Substitutions in a minibinder against molybdenum cofactor biosynthesis protein B

A partly nonpolar helix bordered by charged residues poses a chemical problem: a binder has to cover the greasy patches while leaving nearby polar groups with partners or access to water. The site here, on bacterial molybdenum cofactor biosynthesis protein B, was such a surface, and the binder was a helical miniprotein of 63 residues. Nothing was tested at the bench; all structures and effects on binding were a model's predictions.

Target sequence: MARSIGCAVMVVGDERQAQSGQLLVRLLEEAGHNITQDRTIKPDGLQIKGELAMLTQSQSSQAIFFTGRTGNALRDPIGDAVRQQLDRRLDGFGDLLRSLLYQEQGSRAMLAQGVAGSIKRKLVFCLPGDLNTIEIAMGKLVLPELEYLLNQLTPRA

Starting binder: GLSPKEQADREENQADIRLHEELIRHFTSELRKAQAAGDKKEAAHNQDIARRLRAVLKALRAR

A model of the two together, with the target as the first chain:
């Protein structure tokens, strides 16, 4: 049985994005992880940065997820706000997500955004709110590697 | 003077201070909006964040 990881879920937008958050919570819980926060926040870069600063101080949240009303590659103020706060970027996440989406959507996948990286010893992911994209990102990329990636942030004793 | 590393550290700290000042203004404004709307949960959330941001700012200024 894999280790249970404390996960914060931040839904960007309002009640119209509730299904995106609910799906993300369900997928995390089905994988054996616990939800430390489940909150809807305004789609504003300063809001994102402030919420992220507070989550970085949390002792219970090791992985932080943003989803909901995010942008696309040409206009992504929410993804930009998250990216600006990362200590290290995991650029391969977005690359692989677009490759997977290319199989279904073709060239339109160029617009897909996925942001991932770390702040201190925490993982941060920003996912599009589309339910199909959440399924793919979580099932193919995040959940298989979540514990491994988090362990890479911890110094070997 | 300061070494190149010490200068970079000072500049980074000053940028963090400015960011936190901006964040405090943002969350203080959102608190006022939530209070005017009667949204007590949103008001409490923004108030807590603003308080915690002020504590961080105090620590940054002391460095």
């Amino acid at each position: 049985m894999a280790r249970s990881i404390g996960c914060a879920v931040m839904v960007v937008g309002d009640e119209r994005q509730a299904q995106s958050g609910q799906l993300l919570v369900r997928l995390l819980e089905e994988a054996g992880h616990n939800i430390t926060q489940d909150r809807t926040i305004k789609p504003d870069g300063l809001q994102i940065k402030g919420e992220l600063a507070m989550l970085t101080q949390s002792q219970s949240s090791q992985a932080i997820f943003f989803t909901g009303r995010t942008g696309n590659a040409l206009r992504d103020p929410i993804g930009d706000a998250v990216r600006q706060q990362l200590d290290r970027r995991l650029d391969g996440f977005g690359d692989l997500l677009r490759s997977l989406l290319y199989q279904e959507q073709g060239s339109r996948a160029m617009l897909a955004q996925g942001v991932a990286g770390s702040i201190k010893r925490k993982l941060v992911f920003c996912l599009p709110g589309d339910l199909n994209t959440i399924e793919i990102a979580m099932g193919k990329l995040v959940l298989p590697e979540l514990e491994y990636l988090l362990n890479q942030l911890t110094p070997r004793a | 003077g300061l070494s190149p590393k010490e200068q970079a550290d000072r500049e980074e700290n000053q940028a963090d201070i400015r960011l936190h000042e901006e964040l405090i203004r943002h969350f203080t404004s959102e608190l006022r909006k939530a209070q005017a709307a009667g949204d007590k949960k949103e008001a409490a959330h923004n108030q807590d964040i603003a308080r915690r941001l002020r504590a961080v700012l105090k620590a940054l200024r002391a460095r």

At the start, the binder's first helix lay against target L46, Q47, K49 and G50 and reached K42, while its second helix met target R39, E51 and M54. A script made each mutant from the incumbent, the best design so far. Substituted positions always belong to the binder.

The first mutant combined F to I at position 27, E to M at position 30 and E to Y at position 42. Binder F27 had rested on target Q47 and G50, E30 had formed a salt bridge with target K42, and E42 had no steady partner. Computed binding fell sharply. I27 only grazed target Q47, while M30 and Y42 lay against target K42, the tyrosine hydrogen-bonding to its backbone. The lost ring and charge pair probably outweighed these new contacts.

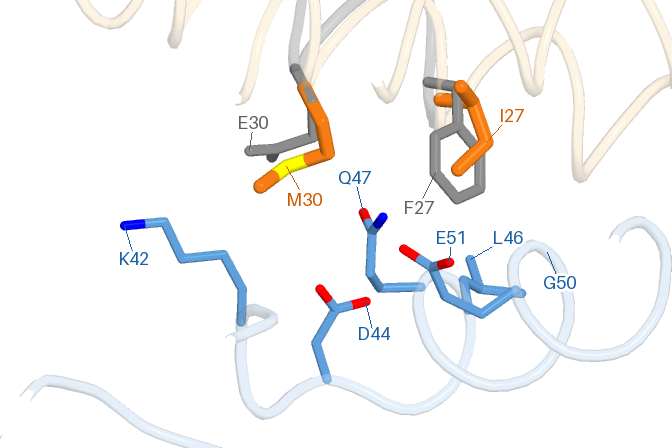
F to I at 27 and E to M at 30, with old side chains gray, new ones orange, and target K42, D44, L46, Q47, G50 and E51 blue. Here and below, any dashes link polar atoms that lie close in one sampled model; the description keeps to bonds found in a majority of the models.

The second mutant changed the first helix: L to H at position 23, H to R at position 26 and E to D at position 30. L23 had touched target L46, K49 and G50, H26 had met target L46 and Q47, and E30 had paired with target K42. The set was expected to hurt badly, and the binder could not be placed reliably. A polar histidine on a nonpolar patch was one possible cause.

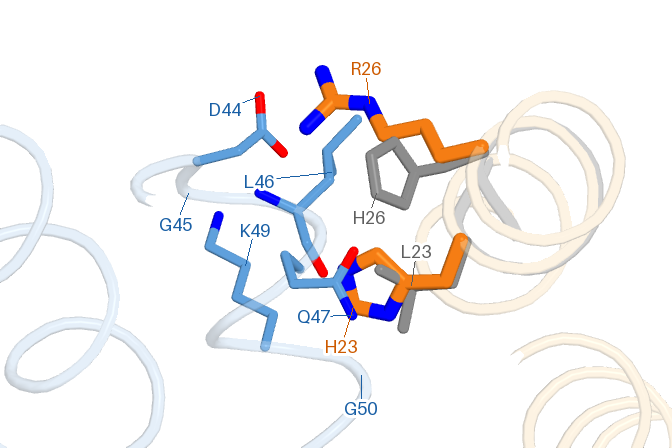
L to H at 23 and H to R at 26, overlaid on the earlier pose near target L46, Q47, K49 and G50.

Next came L to F at position 53, where the second helix had leaned on target M54. Computed binding went down. The ring settled on target G50 and A53 instead, and binder R52 lost its hydrogen bond to the backbone of target M54. The larger side chain apparently did not fit the leucine's place.

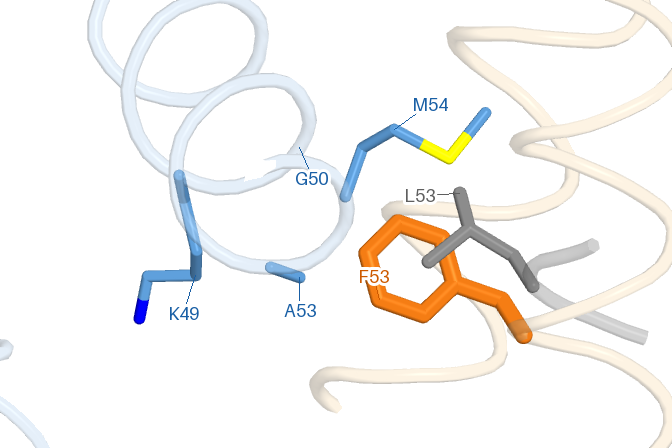
L to F at 53, with target K49, G50, A53 and M54.

I to L at position 49 altered another contact with target M54. It brought a large drop in computed binding. The leucine still touched that methionine, so the contacts did not explain the result. The starting design remained the incumbent.

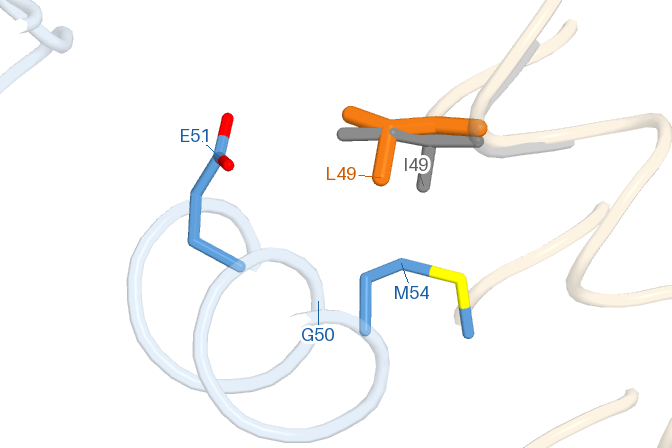
I to L at 49, with target G50, E51 and M54.

D to T at position 16 replaced a first-helix residue that had no lasting contact with the target. Computed binding went up, and this mutant became the incumbent. T16 lay against target Q57 and the binder shifted, bringing E12 into a salt bridge with target K120, and L19 and H20 onto target A53. Binder E22 and L23 left target L46, and H26 lost its hydrogen bond to target Q47. A carboxylate is costly to strip of water, so a small neutral residue may have let this part of the helix approach.

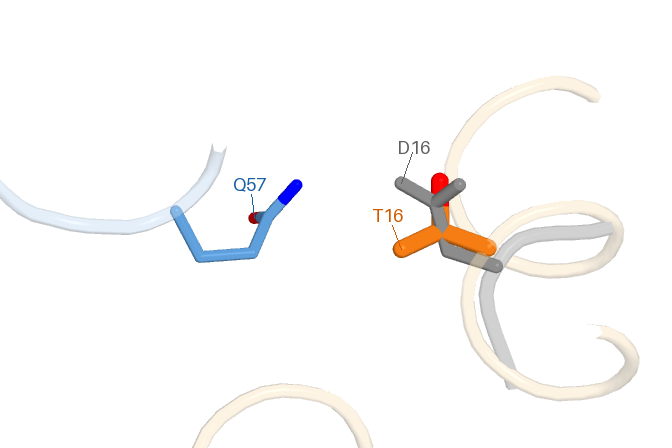
D to T at 16 beside target Q57, with the old binder overlaid on the new pose.

The sixth mutant carried E to I at position 12, F to H at position 27 and R to F at position 63. The old residues had met target K120, L46 and Q57, respectively. Computed binding dropped steeply, leaving no trustworthy arrangement of the complex. Each substitution plausibly mismatched its partner, with nonpolar groups facing lysine and glutamine and a polar one facing leucine.

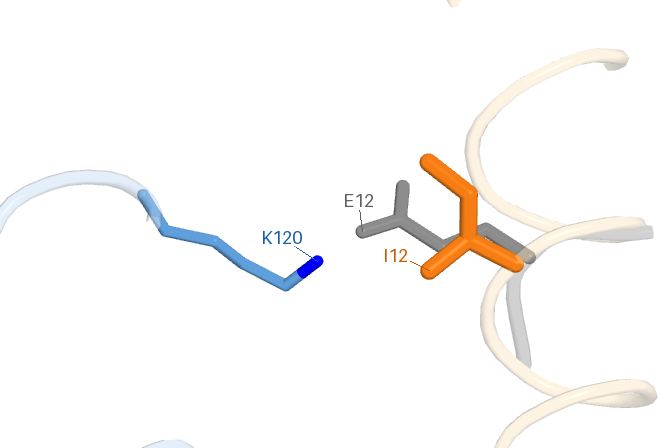
E to I at 12, overlaid on the earlier pose near target K120.

Q to R at position 7, T to S at position 28 and E to D at position 42 came together. Of the old residues only E42 had a steady partner, target K42. This combination was expected to hurt greatly. D42 kept the salt bridge, but the binder moved, regaining starting contacts with target L46 and losing those of E12, T16 and L19. The contacts at the substituted positions did not explain the move.

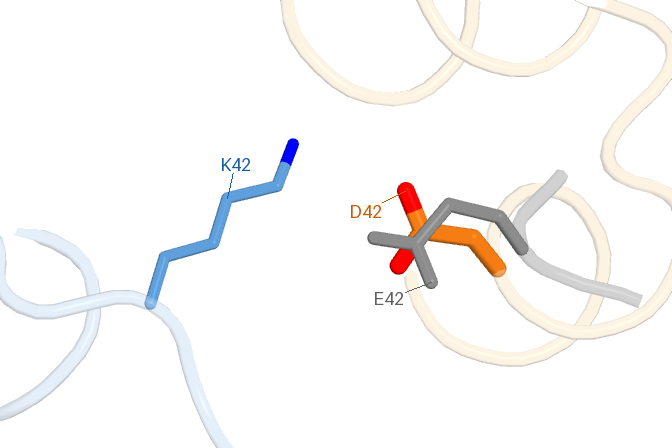
E to D at 42 beside target K42, with the old binder overlaid on the new pose.

The eighth mutant changed the second helix: E to D at position 42, H to N at position 45 and I to T at position 49. E42 had paired with target K42, H45 had touched that lysine and hydrogen-bonded to target Q47, and I49 had rested on target M54. Computed binding rose, and all three substitutions joined T16 in the incumbent. D42 held the salt bridge, N45 had no steady contact, and T49 took over the hydrogen bond to target Q47. Binder F27 also reached that glutamine, and N46 hydrogen-bonded to target K42. A better-fitting polar network seemed likely, though no single substitution could be credited. D42 had now appeared in both a loss and a gain.

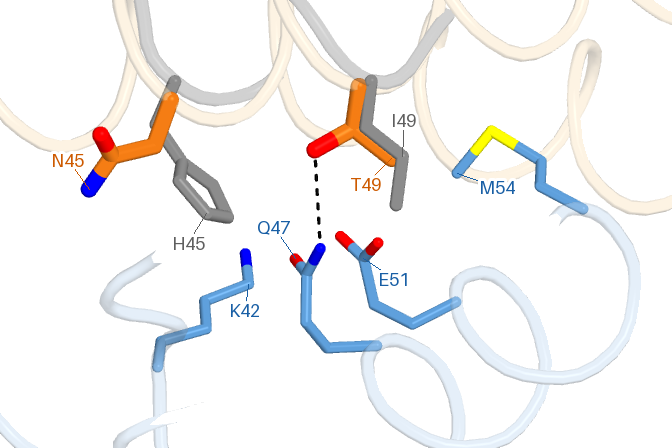
I to T at 49 and H to N at 45, with target K42, Q47, E51 and M54.

The ninth mutant had E to D at position 12, L to F at position 23 and R to V at position 52. E12 had paired with target K120, and L23 had covered target G50. R52 had formed a salt bridge with target E51 while lying against M54 and the like-charged R39. Computed binding declined. D12 lost the lysine, F23 spread over target L46, K49, G50 and A53, and V52 touched target M54 and Q57. The binder shifted, taking L19 and H20 off target A53. The broader aromatic contact apparently did not repay the lost salt bridges.

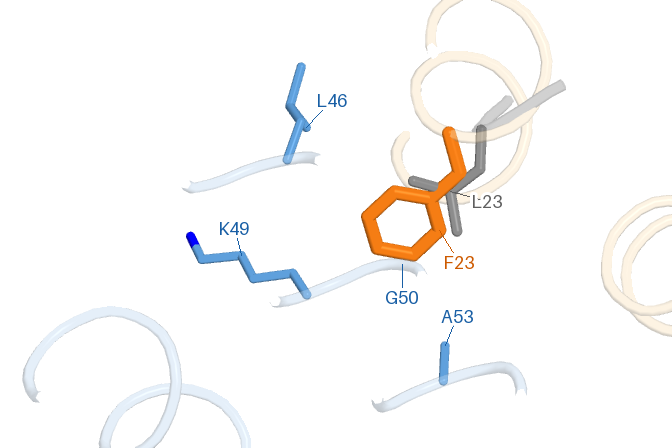
L to F at 23, with target L46, K49, G50 and A53.

Then came L to M at position 23, F to L at position 27 and D to G at position 42. L23 had sat on target G50, F27 on target L46 and Q47, and D42 had paired with target K42. These were expected to hurt severely, and no dependable binding mode emerged. Glycine cannot form the salt bridge and tends to loosen helices, which may have compounded the altered packing.

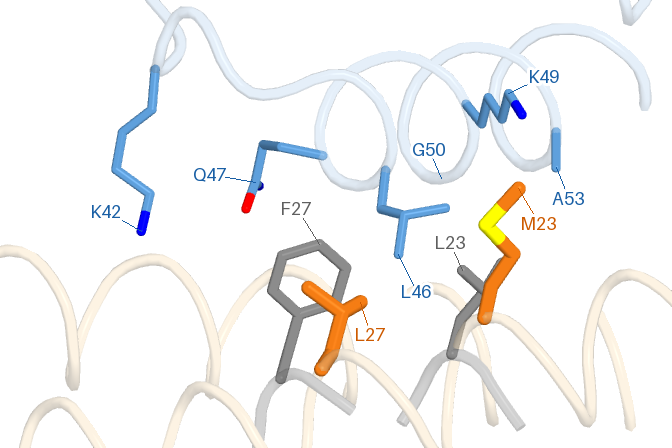
L to M at 23 and F to L at 27, near target L46, Q47 and G50.

R to K at position 52 kept the positive charge on the side chain that had met target R39, E51 and M54. Computed binding went far down, and the binder's placement became uncertain. This lone substitution suggested that charge was not enough. Arginine's flat guanidinium group can stack and donate hydrogen bonds over a wide span, which lysine's amine cannot match.

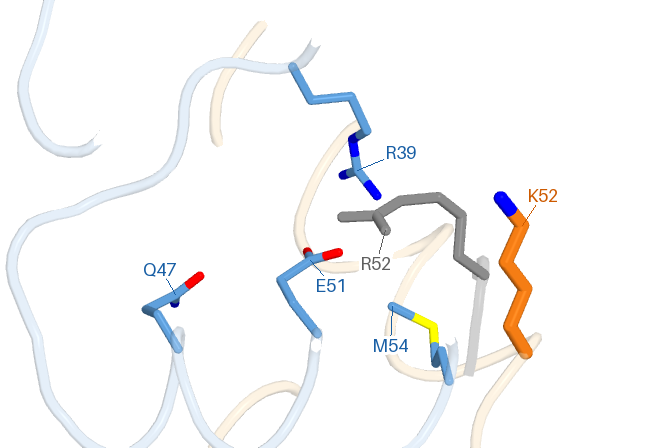
R to K at 52, with target R39, Q47, E51 and M54.

R to P at position 52 replaced the same partner of target R39, E51 and M54. The result was a steep fall in computed binding. Proline touched only M54, and the shifted binder lost its contacts with target K120 and A53. Besides removing the salt bridge, proline probably disturbed the helix, since it lacks a backbone amide hydrogen.

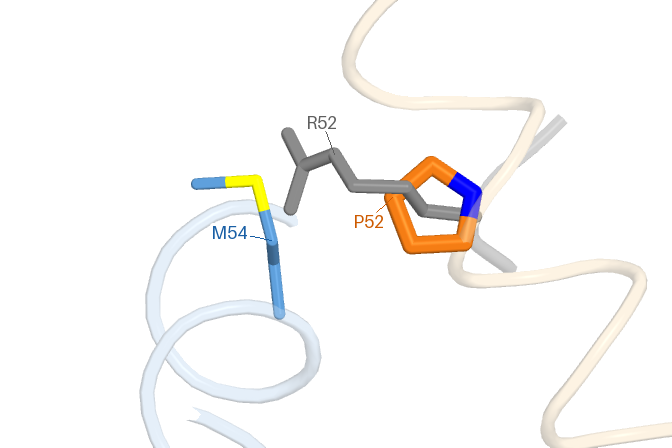
R to P at 52 beside target M54, with the old binder overlaid on the new pose.

The thirteenth mutant joined D to Q at position 42, R to W at position 52 and L to K at position 53. D42 and R52 had paired with target K42 and E51, and L53 had rested on target M54. It was expected to hurt heavily, and the model could not settle on a complex. Removing those charge pairs while putting a charge against methionine was a plausible cause.

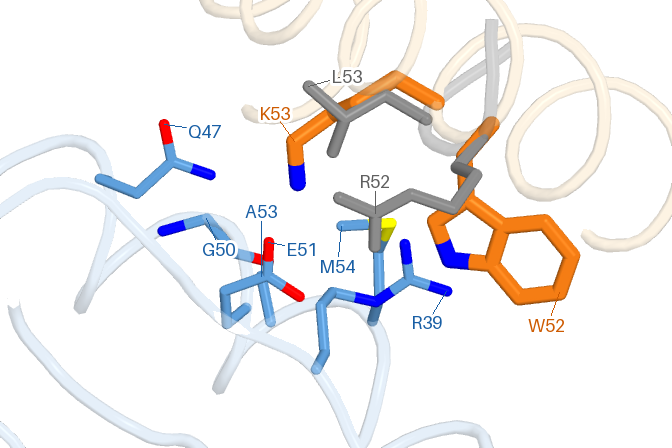
R to W at 52 and L to K at 53, overlaid on the earlier pose near target R39, E51, A53 and M54.

L to F at position 19, H to F at position 20 and R to M at position 52 followed. L19 and H20 had both touched target A53, and R52 had met target R39, E51 and M54. Computed binding plunged, with no reliable geometry to inspect. The phenyl rings may have crowded the alanine, although losing the arginine could have sufficed.

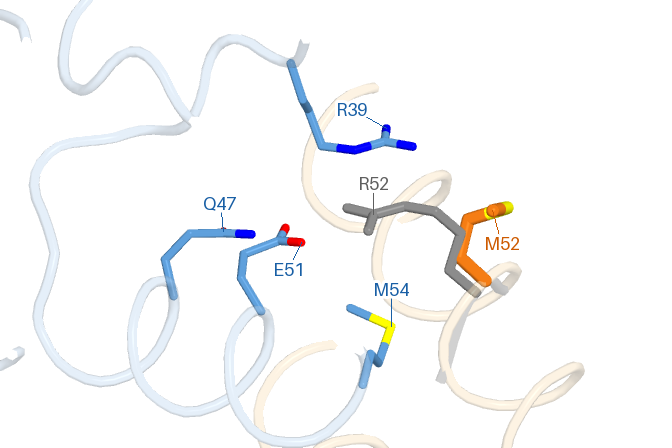
R to M at 52, overlaid on the earlier pose near target R39, Q47, E51 and M54.

The fifteenth mutant brought L to N at position 23, F to R at position 27 and T to Q at position 49. L23 and F27 had between them covered target L46, Q47 and G50, and T49 had hydrogen-bonded to that Q47. A large loss of computed binding followed, and the new contacts could not be assigned. Polar replacements probably covered this patch poorly, and glutamine may have been too long for threonine's role.

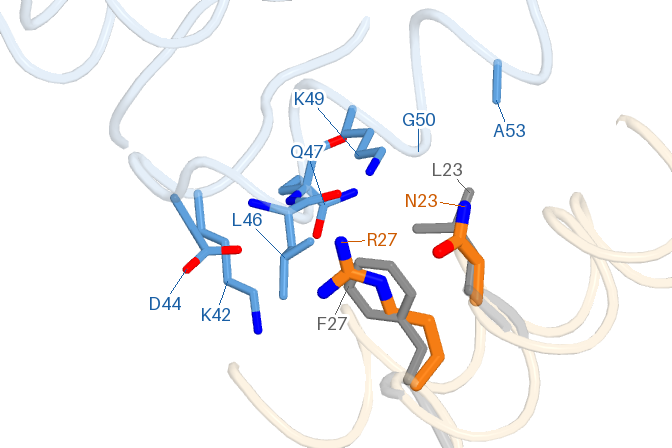
L to N at 23 and F to R at 27, overlaid on the earlier pose near target L46, Q47 and G50.

R to S at position 63 shortened the binder's terminal side chain, where the arginine had hydrogen-bonded to target Q57. Computed binding was essentially unchanged, and the incumbent stayed. Serine made no steady contact, suggesting that the bond had been worth little, as is common at flexible chain ends.

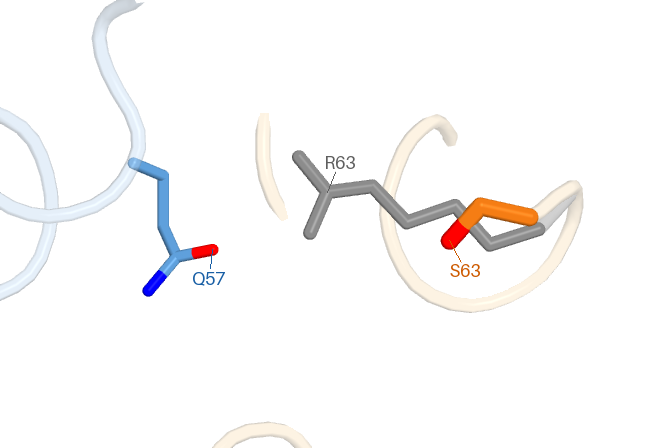
R to S at 63, with target Q57.

Another mutant combined E to N at position 12, L to A at position 19 and R to Q at position 52. E12 and R52 had paired with target K120 and E51, and L19 had touched target A53. Computed binding went down sharply, and the model gave no convincing placement. Neutral amides cannot form salt bridges and alanine offers little surface, so several supports were probably removed at once.

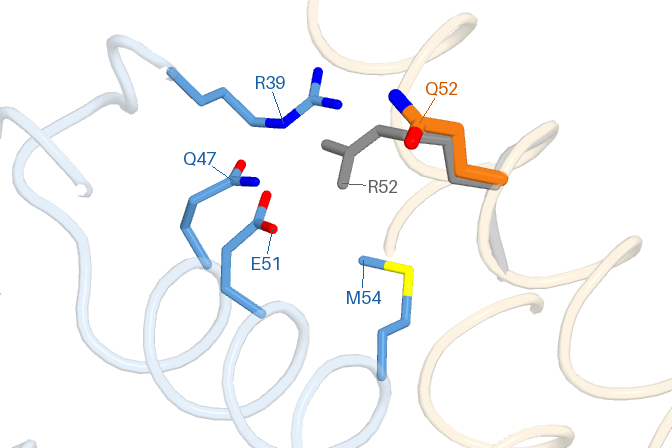
R to Q at 52, overlaid on the earlier pose near target R39, Q47, E51 and M54.

H to E at position 26 changed a residue lying against target L46. It was expected neither to help nor to hurt appreciably, and was not kept. Glutamate still touched that leucine, and binder L23 gained contact with target K49. The position seemed not to need a ring.

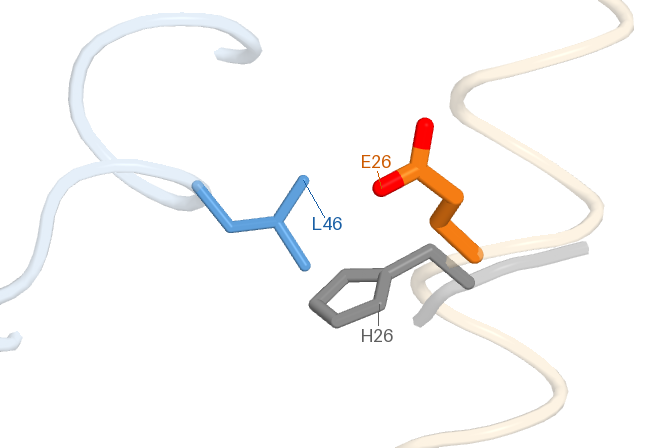
H to E at 26, with target L46.

The best design overall was the eighth mutant, carrying D to T at position 16, E to D at position 42, H to N at position 45 and I to T at position 49. Its computed binding was far above that of the start, and its interface was predicted with confidence.

Final binder: GLSPKEQADREENQATIRLHEELIRHFTSELRKAQAAGDKKDAANNQDTARRLRAVLKALRAR

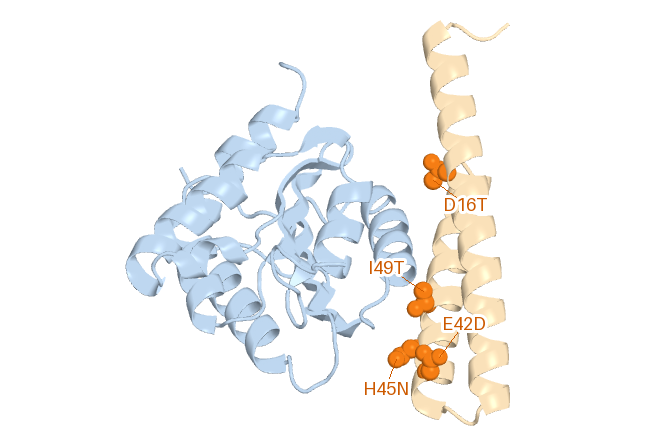
The final complex, with the target pale blue, the binder pale orange and side chains that differ from the start as orange spheres.

The predictions favored a binder that covered the target helix with mostly nonpolar side chains: L19 and H20 on target A53, L23 on G50, F27 on L46 and Q47, and L53, V56 and L60 along M54 and Q57. They preferred neutral threonine to aspartate at position 16. Threonine at position 49 offered target Q47 a hydrogen bond, though it was tried only alongside other substitutions. Around this core, binder E12, K41, D42, D48 and R52 met opposite charges at target K120, E15, K42, R39 and E51, respectively; binder K41 and D48 were never varied.

Arginine at position 52 was the most consistent preference, since every mutant lacking it lost computed binding, even with lysine in its place. The predictions also argued against leucine at 49 and phenylalanine at 53 and, on the weaker evidence of combined substitutions, against polar residues at 23 and 27 or giving up glutamate at 12. Positions 26 and 63 each tolerated the one substitution tried alone there, and looked like the safest places to vary.